# An antibody interface on a DUF5133 protein

An arginine projects from a helix of the DUF5133 domain-containing protein of Streptantibioticus silvisoli, and the starting antibody Fv meets it with acidic side chains from both variable domains.

Target sequence: MLQPRPTILRGLVQRFEDRRAAYSATGTAETRQQMNDAAYTLCVTTGTRDIDTALMIARRLISLTPAPTPTAEPEPDPTPA

Starting Fv: VH: EVQLVESGGGVVQPGRSLRLSCAASEFTFSYYIMHWVRQAPGKGLEWVALISFDGSNKYYADSVKGRFTISRDNSKNTLYLQMNSLRAEDTAVYYCARDEVYFYIGEEQKEVWGQGTTVTVSS VL: EIVMTQSPAFMSATPGDKVNISCKASQDVSKYVNWYQQKPGEAAIFIIQEASKRVPGISPRFSGSGYGTDFTLTINNIESEDAAYYFCLQDSKSPRTFGGGTKVEIK

Folding the sequences together gives this model.
């Protein structure tokens, strides 16, 4: 699988999380289908077969984008997501 | 295979309380919206309650609203139904049901029902 | 709540018959109607999803159709083992609601 851009992955993760929240709030067949479609897209895009692995990979790839360092304060050790 | 096992049914007088439990196994319980459904003797099916994945959203049929509380403990893979102020019309077999969810590519995640537990409310 | 009205409440059929069971929703439920079969003394089983999608393992004698408010379950070449209660369920809006059921007997 080619590595997708972090901006695309952020959008896909957000879409899945929004759809999951909608399904959690309503419990209806339509919201379930929308969540499953978003999960499928994220799995295909990350080259995985399940949503938990897809999210883990997507979040790791997103976190590799350099973040601005706003001050010279000591930073804690990174904690994996 | 996926298993849902209900317990806690019995014979009680009107106005009393019962707590039903549903033990889940062979699947990741926290991924699924869960339901209670009931069937009075010789009658049709009635949906009773639904609870979201983390328990943050709960929905009830009008017939039980204010008297029944659905809850879940994801650390124990268990669904609950607290039934207060029981009435004769609450007499039924109560089924625990797992909603359909598709979390795996190439796997079907069909709706699954338990065997049921019987609640009888009589004087 | 959305009311699901099933008809007929009862029917008798002869083996080989084609049987239609109607389910009407009080509001538009799109394609989101499921059908269940319940034999006496048994738990209900899921037979049709999303109005027309037969559940894997269910006999091709069962089919479903409909959209919006009018839905039909069809049983072709009905057999004695098909004697059961049949229920529709809307899954479009919470709370989910069942139809009143149709008892099918085979002569």
């Amino acid at each position: 699988m080619l590595q997708p851009r972090p901006t695309i992955l952020r959008g896909l993760v957000q879409r899945f999380e929004d759809r999951r929240a909608a399904y959690s709030a309503t419990g209806t067949a339509e919201t379930r289908q929308q969540m499953n479609d978003a999960a499928y897209t994220l799995c295909v895009t990350t080259g995985t077969r399940d949503i938990d692995t897809a999210l883990m990979i997507a979040r790791r790839l997103i976190s590799l984008t350099p973040a601005p360092t706003p001050t010279a304060e000591p930073e804690p050790d990174p904690t994996p997501a | 295979e996926v298993q849902l096992v209900e317990s806690g049914g019995g014979v009680v007088q009107p106005g009393r309380s019962l707590r039903l439990s549903c033990a889940a196994s062979e699947f990741t319980f926290s991924y699924y919206i869960m339901h209670w459904v009931r069937q009075a003797p010789g009658k049709g099916l009635e949906w009773v309650a639904l609870i979201s994945f983390d328990g943050s959203n709960k929905y009830y049929a009008d017939s039980v609203k204010g008297r029944f509380t659905i809850s879940r403990d994801n650390s124990k893979n268990t669904l609950y139904l607290q039934m207060n102020s029981l009435r004769a019309e609450d007499t039924a077999v109560y089924y625990c049901a797992r909603d359909e969810v598709y979390f795996y590519i190439g796997e079907e995640q069909k709706e699954v029902w338990g065997q049921g537990t019987t609640v009888t409310v009589s004087s | 709540e959305i009311v699901m009205t099933q008809s007929p409440a009862f029917m008798s059929a002869t083996p080989g018959d084609k049987v239609n069971i109607s389910c009407k929703a009080s509001q538009d439920v799109s394609k989101y109607v499921n059908w269940y079969q319940q034999k006496p003394g048994e738990a209900a089983i899921f037979i049709i999803q999303e109005a027309s999608k037969r559940v894997p393992g269910i006999s091709p004698r069962f089919s479903g159709s409909g959209y919006g408010t009018d839905f039909t379950l069809t049983i072709n070449n009905i057999e004695s083992e098909d004697a059961a209660y049949y229920f529709c369920l809307q899954d479009s809006k919470s709370p989910r609601t069942f139809g009143g059921g149709t008892k099918v007997e085979i002569k």

That arginine is the target's Arg32. Numbering is sequential along each chain; antibody residues are labelled heavy-chain or light-chain, and all others belong to the target. Every structure and every shift in binding described here comes from computation, and none has been checked by experiment. Each round mutates the reference, the best design so far.

## Ser24 and the neighbouring helical surface

Round 1 combines heavy-chain Asp54Glu with light-chain Tyr32His. The aspartate only grazes Ser24, while the tyrosine lies against Ala29 and Glu30 and hydrogen-bonds to Gln33. Predicted affinity is about the same, and the reference stands. The longer glutamate hydrogen-bonds to Ser24, and the histidine keeps Ala29 and Glu30 but loses Gln33, so gain and loss may cancel.

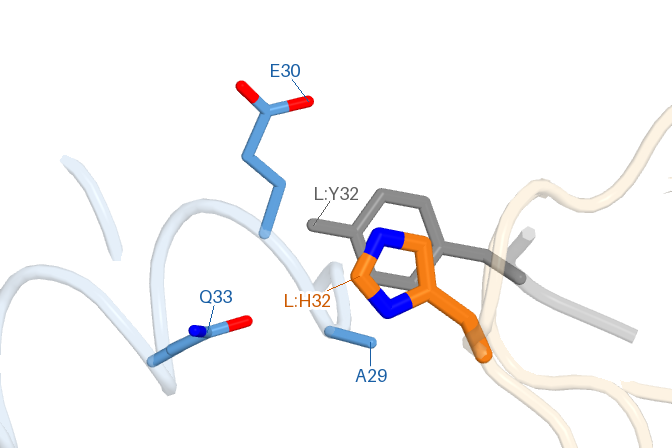
Light-chain Tyr32His beside Ala29, Glu30 and Gln33, with the old side chain gray, the new one orange and target residues blue. Dashes in these pictures mark polar contacts in a single prediction; a bond that most other predictions lack is treated as absent in the text.

Round 2 makes heavy-chain Phe53Ser/Tyr102Asp. The phenylalanine rests on Arg20, Tyr23, Ser24 and Met35; the tyrosine touches Asn36 and bonds to it through the backbone. The variant is predicted to bind more weakly and is dropped. It cannot be placed reliably on the target, so its contacts are unknown, but exchanging both rings for small polar groups plausibly removes useful packing.

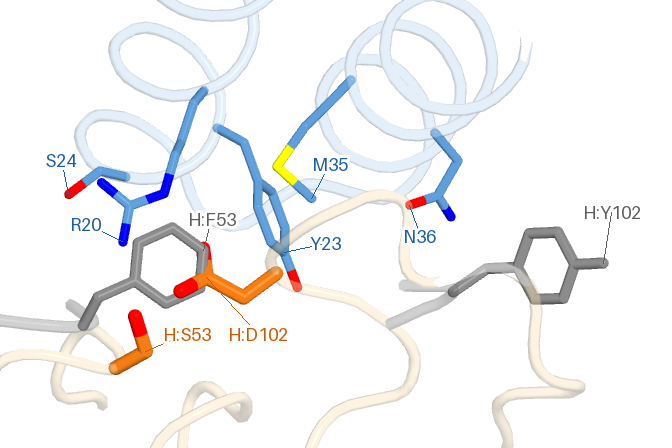
Heavy-chain Phe53Ser/Tyr102Asp laid onto the reference pose, with Arg20, Tyr23, Ser24, Met35 and Asn36.

Round 3 tries heavy-chain Ser52His/Phe53Tyr, replacing a serine that sits against Ser24 and the same phenylalanine. This design comes out behind in the prediction, and its binding position is uncertain. Both side chains grow, so crowding against the helix is one possible cause.

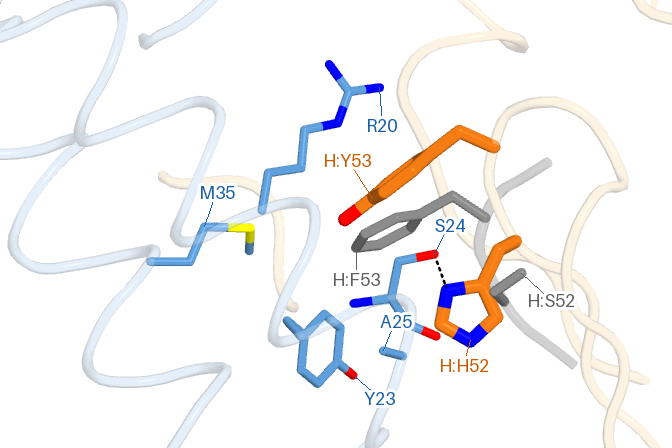
Heavy-chain Ser52His/Phe53Tyr near Arg20, Tyr23, Ser24, Ala25 and Met35.

Round 4 joins heavy-chain Phe53Leu to light-chain Tyr32Arg/Ser94Ala. It alters the ring over Arg20 to Met35's side of the site, the tyrosine against Ala29, Glu30 and Gln33, and a serine bonded to the Thr26 backbone. The result is a poorer predicted binder, without a dependable pose. Alanine cannot make the serine's hydrogen bond, but no single mutation can be blamed.

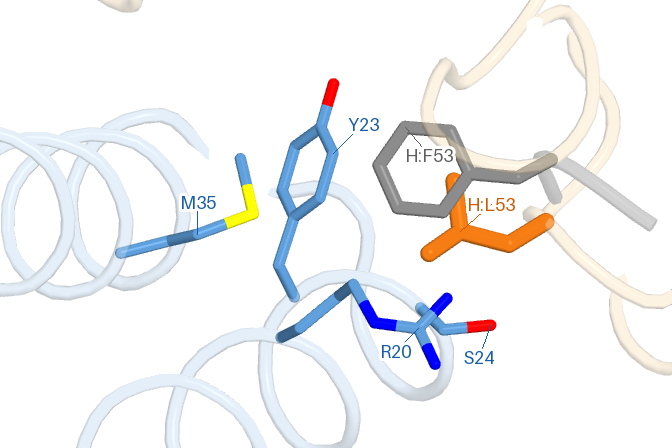
Heavy-chain Phe53Leu with Arg20, Tyr23, Ser24 and Met35.

## Around Gln33, Asn36 and Tyr23

Round 5 pairs heavy-chain Tyr102Phe, at the Asn36 contact, with light-chain Tyr32Trp, at Ala29, Glu30 and Gln33. The pair is predicted to bind more tightly and becomes the reference. The phenylalanine keeps the backbone bond to Asn36 and extends its contact to Ala39 and Tyr40. The tryptophan lies against Gln33 instead of bonding to it, while still covering Ala29 and Glu30. Broader nonpolar contact probably helps, though either ring could be responsible.

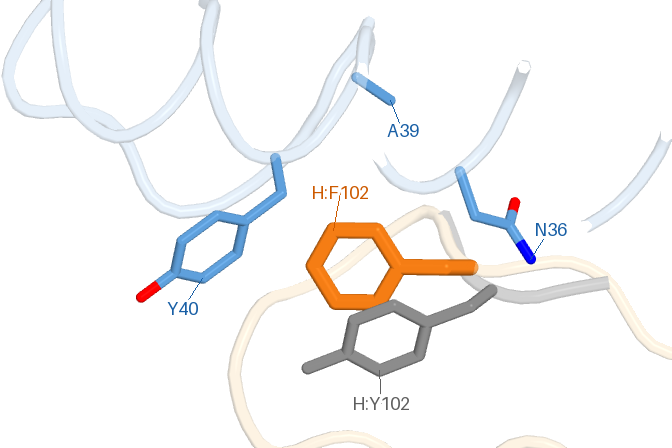
Heavy-chain Tyr102Phe with Asn36, Ala39 and Tyr40.

Round 6 introduces heavy-chain Tyr31Lys/Phe53Ser/Phe102Val. The tyrosine touches and hydrogen-bonds to Asp52, and the phenylalanines cover Arg20, Tyr23 and Ser24, and Asn36, Ala39 and Tyr40, respectively. The variant underperforms in silico and has no trustworthy pose. As in round 2, shrinking heavy-chain positions 53 and 102 together may give up too much surface.

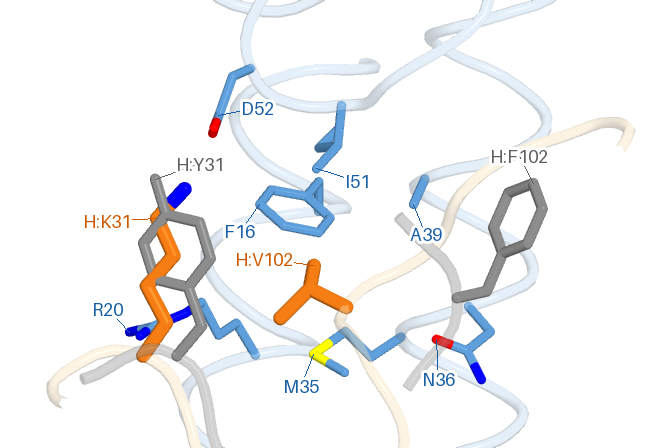
Heavy-chain Phe102Val and Tyr31Lys laid onto the reference pose, with Phe16, Arg20, Met35, Asn36, Ala39, Ile51 and Asp52.

Round 7 tests heavy-chain Ile33Val/Ser52His, whose original residues touch Tyr23 and Ser24 respectively. Predicted affinity is lower, and the placement is again unresolved. Histidine at heavy-chain 52 also appears in round 3, which suggests a tight space, although it is never tested alone.

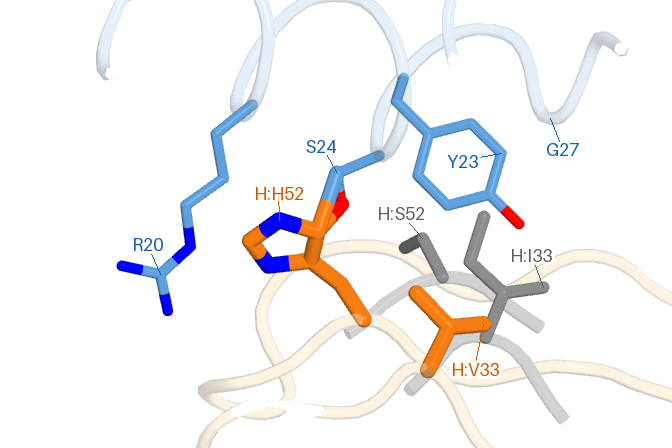
Heavy-chain Ile33Val/Ser52His near Arg20, Tyr23, Ser24 and Gly27.

## Arg32 and its surroundings

Round 8 rewrites CDR-H3 with heavy-chain Glu100Tyr/Val101Ile/Phe103Thr/Tyr104Asn. The glutamate forms a salt bridge with Arg32, the valine touches Met35, the phenylalanine lies on Ile51, and the tyrosine contacts Arg49 and Asp50. The new loop outperforms the reference in silico and is carried forward. Tyrosine rests against Arg32 without the salt bridge, and isoleucine reaches Tyr23 as well as Met35. Threonine preserves the backbone bond to Ile51, while asparagine keeps only Asp50. Better filling beside Tyr23 may outweigh the lost contacts, but the mutations are not separated.

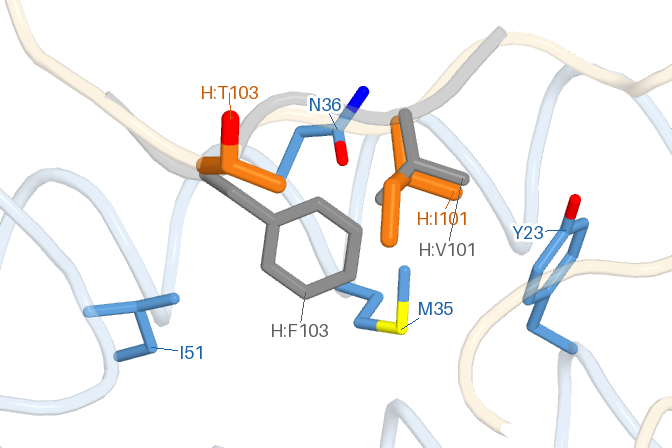
Heavy-chain Val101Ile/Phe103Thr with Tyr23, Met35, Asn36 and Ile51.

Round 9 combines heavy-chain Phe53Leu with light-chain Asp91Glu. The ring covers Arg20, Tyr23 and Ser24; the aspartate forms a salt bridge with Arg32 and a backbone bond with Ala29. This design comes out ahead in the prediction and takes over as the reference. Leucine gives up Tyr23, retains Arg20 and Ser24, and adds a backbone hydrogen bond to Ser24. Glutamate keeps both polar links, and light-chain Ser94 gains a bond to the Gly27 backbone. The fit may simply be more comfortable, and round 4's deficit may have come from its light-chain mutations.

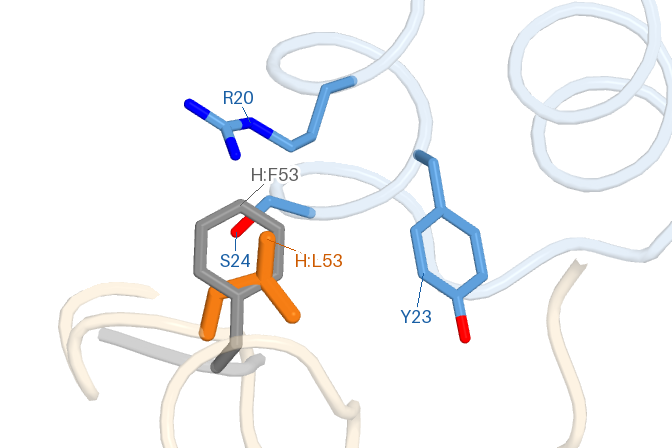
Heavy-chain Phe53Leu beside Arg20, Tyr23 and Ser24.

Round 10 makes heavy-chain Leu53Ile/Asp99Leu. The leucine contacts Arg20 and Ser24, and the aspartate bonds to Tyr23 and pairs with Arg32. Predicted affinity is far lower. Isoleucine loses Arg20, the new leucine scarcely reaches Tyr23, and heavy-chain Tyr100 also parts from Arg32. Depriving the arginine of a countercharge is the likeliest cause, though the isoleucine may contribute.

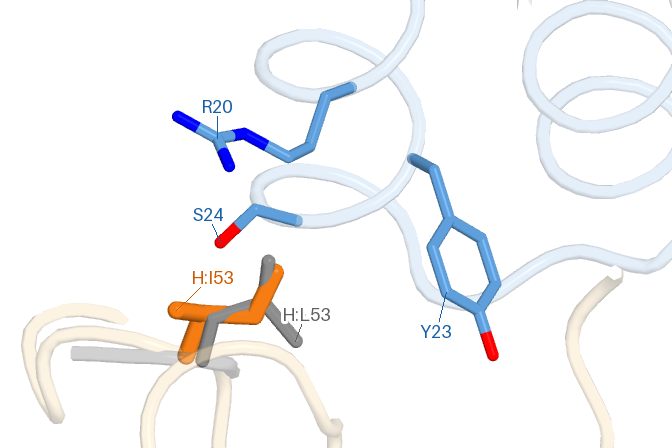
Heavy-chain Leu53Ile beside Arg20, Tyr23 and Ser24.

## From Met35 to the Arg49 loop

Round 11 brings together heavy-chain Phe102Asp/Ile105Pro and light-chain Trp32Tyr. The phenylalanine spans Asn36, Ala39, Tyr40 and Cys43. The isoleucine touches Tyr40, Cys43 and Arg49 and bonds to Arg49 through its backbone, while the tryptophan covers Ala29, Glu30 and Gln33. The variant is predicted to bind much more weakly. Aspartate keeps only the backbone bond to Asn36, proline loses Arg49, and tyrosine regains the Gln33 hydrogen bond. A charge probably suits this largely nonpolar patch poorly, and proline has no backbone NH to donate.

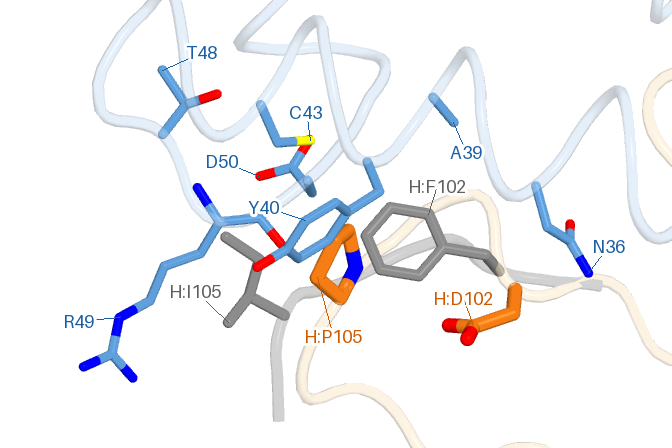
Heavy-chain Phe102Asp/Ile105Pro with Asn36, Ala39, Tyr40, Cys43, Thr48, Arg49 and Asp50.

Round 12 tries heavy-chain Thr103Ile/Asn104Ile, at the backbone bond to Ile51 and the contact with Asp50. Predicted binding is essentially unchanged, so the reference stays. The backbone bond survives, and heavy-chain Ile104 adds contact with Arg49. Side-chain identity seems to matter little at these positions.

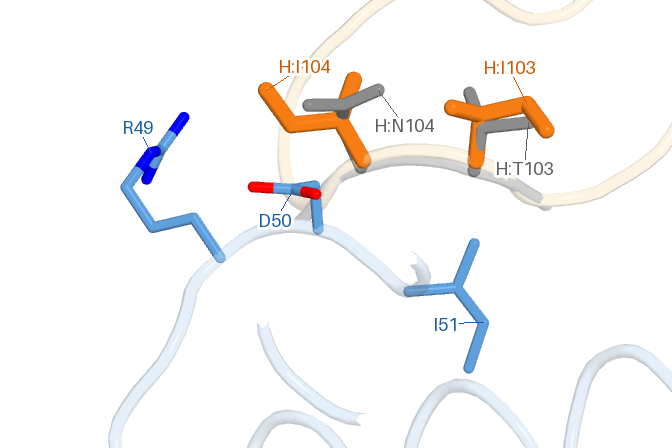
Heavy-chain Thr103Ile/Asn104Ile with Arg49, Asp50 and Ile51.

Round 13 pairs heavy-chain Ile101Ser with light-chain Trp32Tyr. The isoleucine sits among Tyr23, Arg32 and Met35, and the tryptophan against Ala29, Glu30 and Gln33. This is a poorer predicted binder. Serine only brushes Met35 and Asn36, while tyrosine again bonds to Gln33. Emptying the space beside Tyr23 probably costs affinity, as may the smaller light-chain ring.

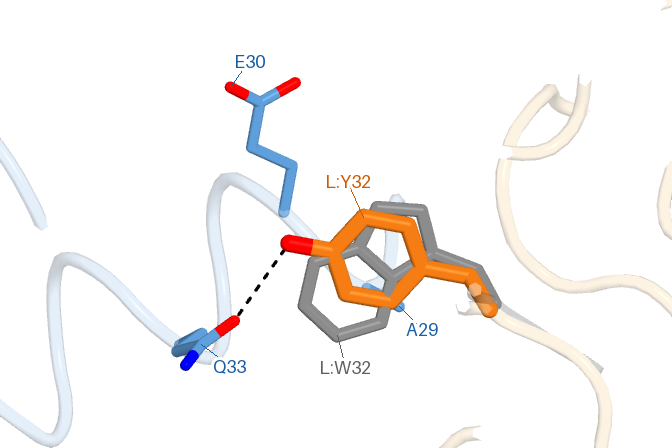
Light-chain Trp32Tyr with Ala29, Glu30 and Gln33.

Round 14 makes heavy-chain Phe102Asp/Ile105Pro alone, replacing the residues that cover Asn36, Ala39, Tyr40, Cys43 and Arg49. It falls far behind in the prediction. Aspartate retains just its backbone bond, proline touches only Tyr40, and heavy-chain Thr103 loses its backbone bond to Ile51. This pair is therefore enough to produce a large loss like that of round 11, probably by disrupting both packing and backbone pairing.

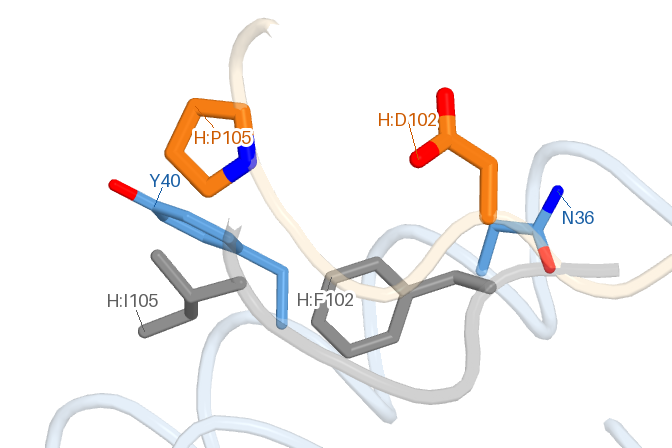
Heavy-chain Phe102Asp/Ile105Pro near Asn36 and Tyr40, with the reference laid onto the new pose.

## Asp52, Arg32 and the Ala25–Thr28 turn

Round 15 combines heavy-chain Tyr31Lys/Lys110Glu with light-chain Pro95Gly. The tyrosine touches and hydrogen-bonds to Asp52; the other residues make no lasting target contact. Predicted affinity is higher, and all three mutations are kept. The new lysine forms a salt bridge with Asp52, while glutamate and glycine stay out of contact. Charge pairing is a plausible reason, although indirect effects on the loops are possible. In round 6, the accompanying mutations may have masked any benefit from this lysine.

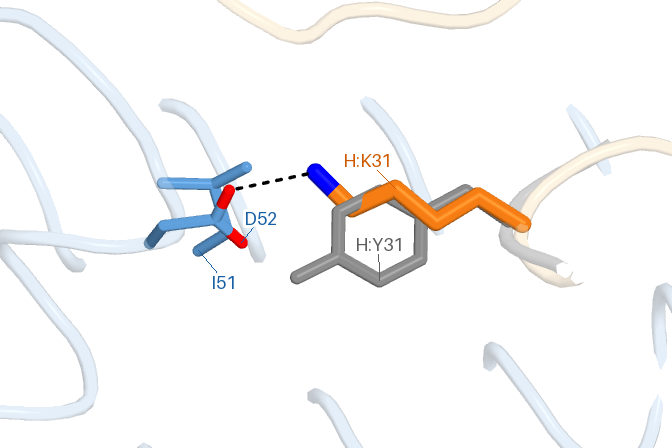
Heavy-chain Tyr31Lys with Ile51 and Asp52.

Round 16 tests heavy-chain Tyr100Gly/Phe102Trp. The tyrosine lies against Arg32 and hydrogen-bonds to it, and the phenylalanine covers Asn36, Ala39, Tyr40 and Cys43. The prediction is about level, leaving the reference in place. Glycine all but loses Arg32, while tryptophan reproduces the phenylalanine's contacts. Either the tyrosine contributes little or the larger ring compensates.

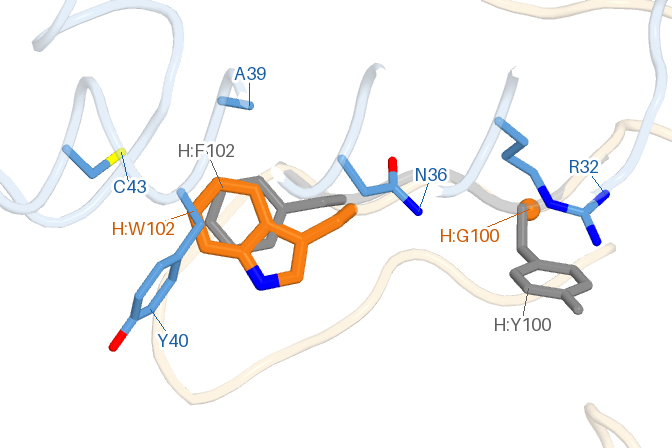
Heavy-chain Tyr100Gly/Phe102Trp with Arg32, Asn36, Ala39, Tyr40 and Cys43.

Round 17 joins heavy-chain Tyr59Gly to light-chain Ser92Leu. The tyrosine bonds to the Ala25 backbone and rests on Thr26, whereas the serine only skims Thr28. The design underperforms in silico. Glycine makes no steady contact, heavy-chain Asn57 leaves Ala25, and leucine gains nothing at Thr28. Loss of the tyrosine's hold on the turn is the likely reason.

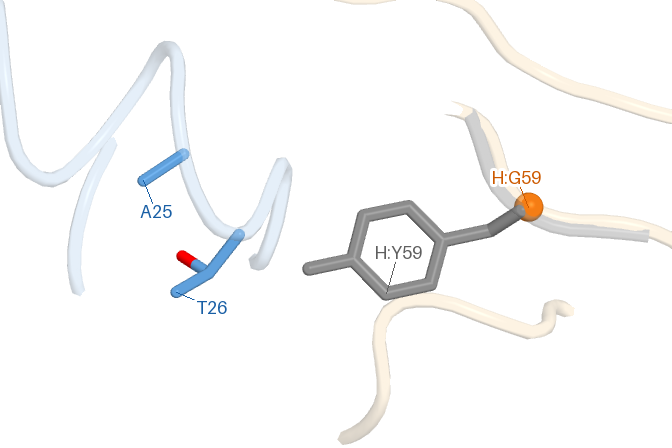
Heavy-chain Tyr59Gly with Ala25 and Thr26.

Round 18 makes heavy-chain Ile33Thr/Asn57Lys/Tyr59Phe and light-chain Ser94Arg. The isoleucine touches Tyr23 and the asparagine Ala25; the tyrosine and serine bond to the backbones of Ala25 and Thr26. The variant is a far poorer predicted binder. Threonine adds a hydrogen bond to Tyr23 and lysine stays on Ala25, but phenylalanine and arginine make only glancing contact. Heavy-chain Leu53 also loses its bond to Ser24. Removing the hydroxyls that hold the target's backbone probably explains part of the drop.

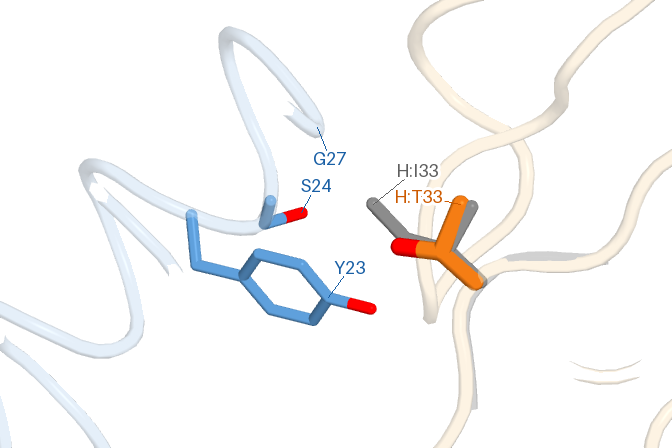
Heavy-chain Ile33Thr near Tyr23, Ser24 and Gly27.

## The whole interface

The best design is the reference from round 15, which has a confidently modelled interface and is predicted to bind far more tightly than the start. It carries heavy-chain Tyr31Lys/Phe53Leu/Glu100Tyr/Val101Ile/Tyr102Phe/Phe103Thr/Tyr104Asn/Lys110Glu and light-chain Tyr32Trp/Asp91Glu/Pro95Gly.

Final Fv: VH: EVQLVESGGGVVQPGRSLRLSCAASEFTFSKYIMHWVRQAPGKGLEWVALISLDGSNKYYADSVKGRFTISRDNSKNTLYLQMNSLRAEDTAVYYCARDYIFTNIGEEQEEVWGQGTTVTVSS VL: EIVMTQSPAFMSATPGDKVNISCKASQDVSKWVNWYQQKPGEAAIFIIQEASKRVPGISPRFSGSGYGTDFTLTINNIESEDAAYYFCLQESKSGRTFGGGTKVEIK

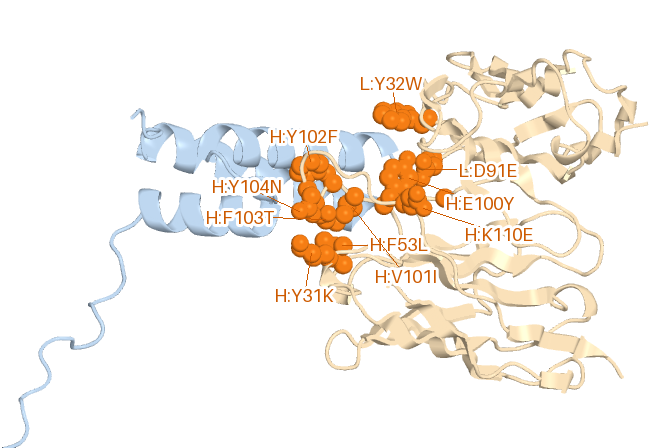
The final complex, with the target pale blue, the antibody pale orange and side chains that differ from the start as orange spheres.

Although mutations were always tested in groups, the predictions favor a consistent pattern. Arg32 is best met by acids at heavy-chain 99 and light-chain 91, and Asp52 by lysine at heavy-chain 31. The favored packing uses isoleucine at heavy-chain 101 beside Tyr23 and Met35, leucine at heavy-chain 53 over Arg20 and Ser24, phenylalanine or tryptophan at heavy-chain 102 along Asn36 to Cys43, and tryptophan at light-chain 32 against Ala29, Glu30 and Gln33. Heavy-chain Ile105 supplies both packing and backbone bonding to Arg49, while heavy-chain Tyr59 and light-chain Ser94 offer hydroxyls to the backbone of Ala25 and Thr26. Heavy-chain 103 and 104, and possibly 100, tolerate varied side chains.

The predictions disfavor designs that remove the acid at heavy-chain 99, put small polar residues at heavy-chain 53, 101 or 102, place histidine at heavy-chain 52 or proline at heavy-chain 105, or strip away the hydroxyls facing the turn.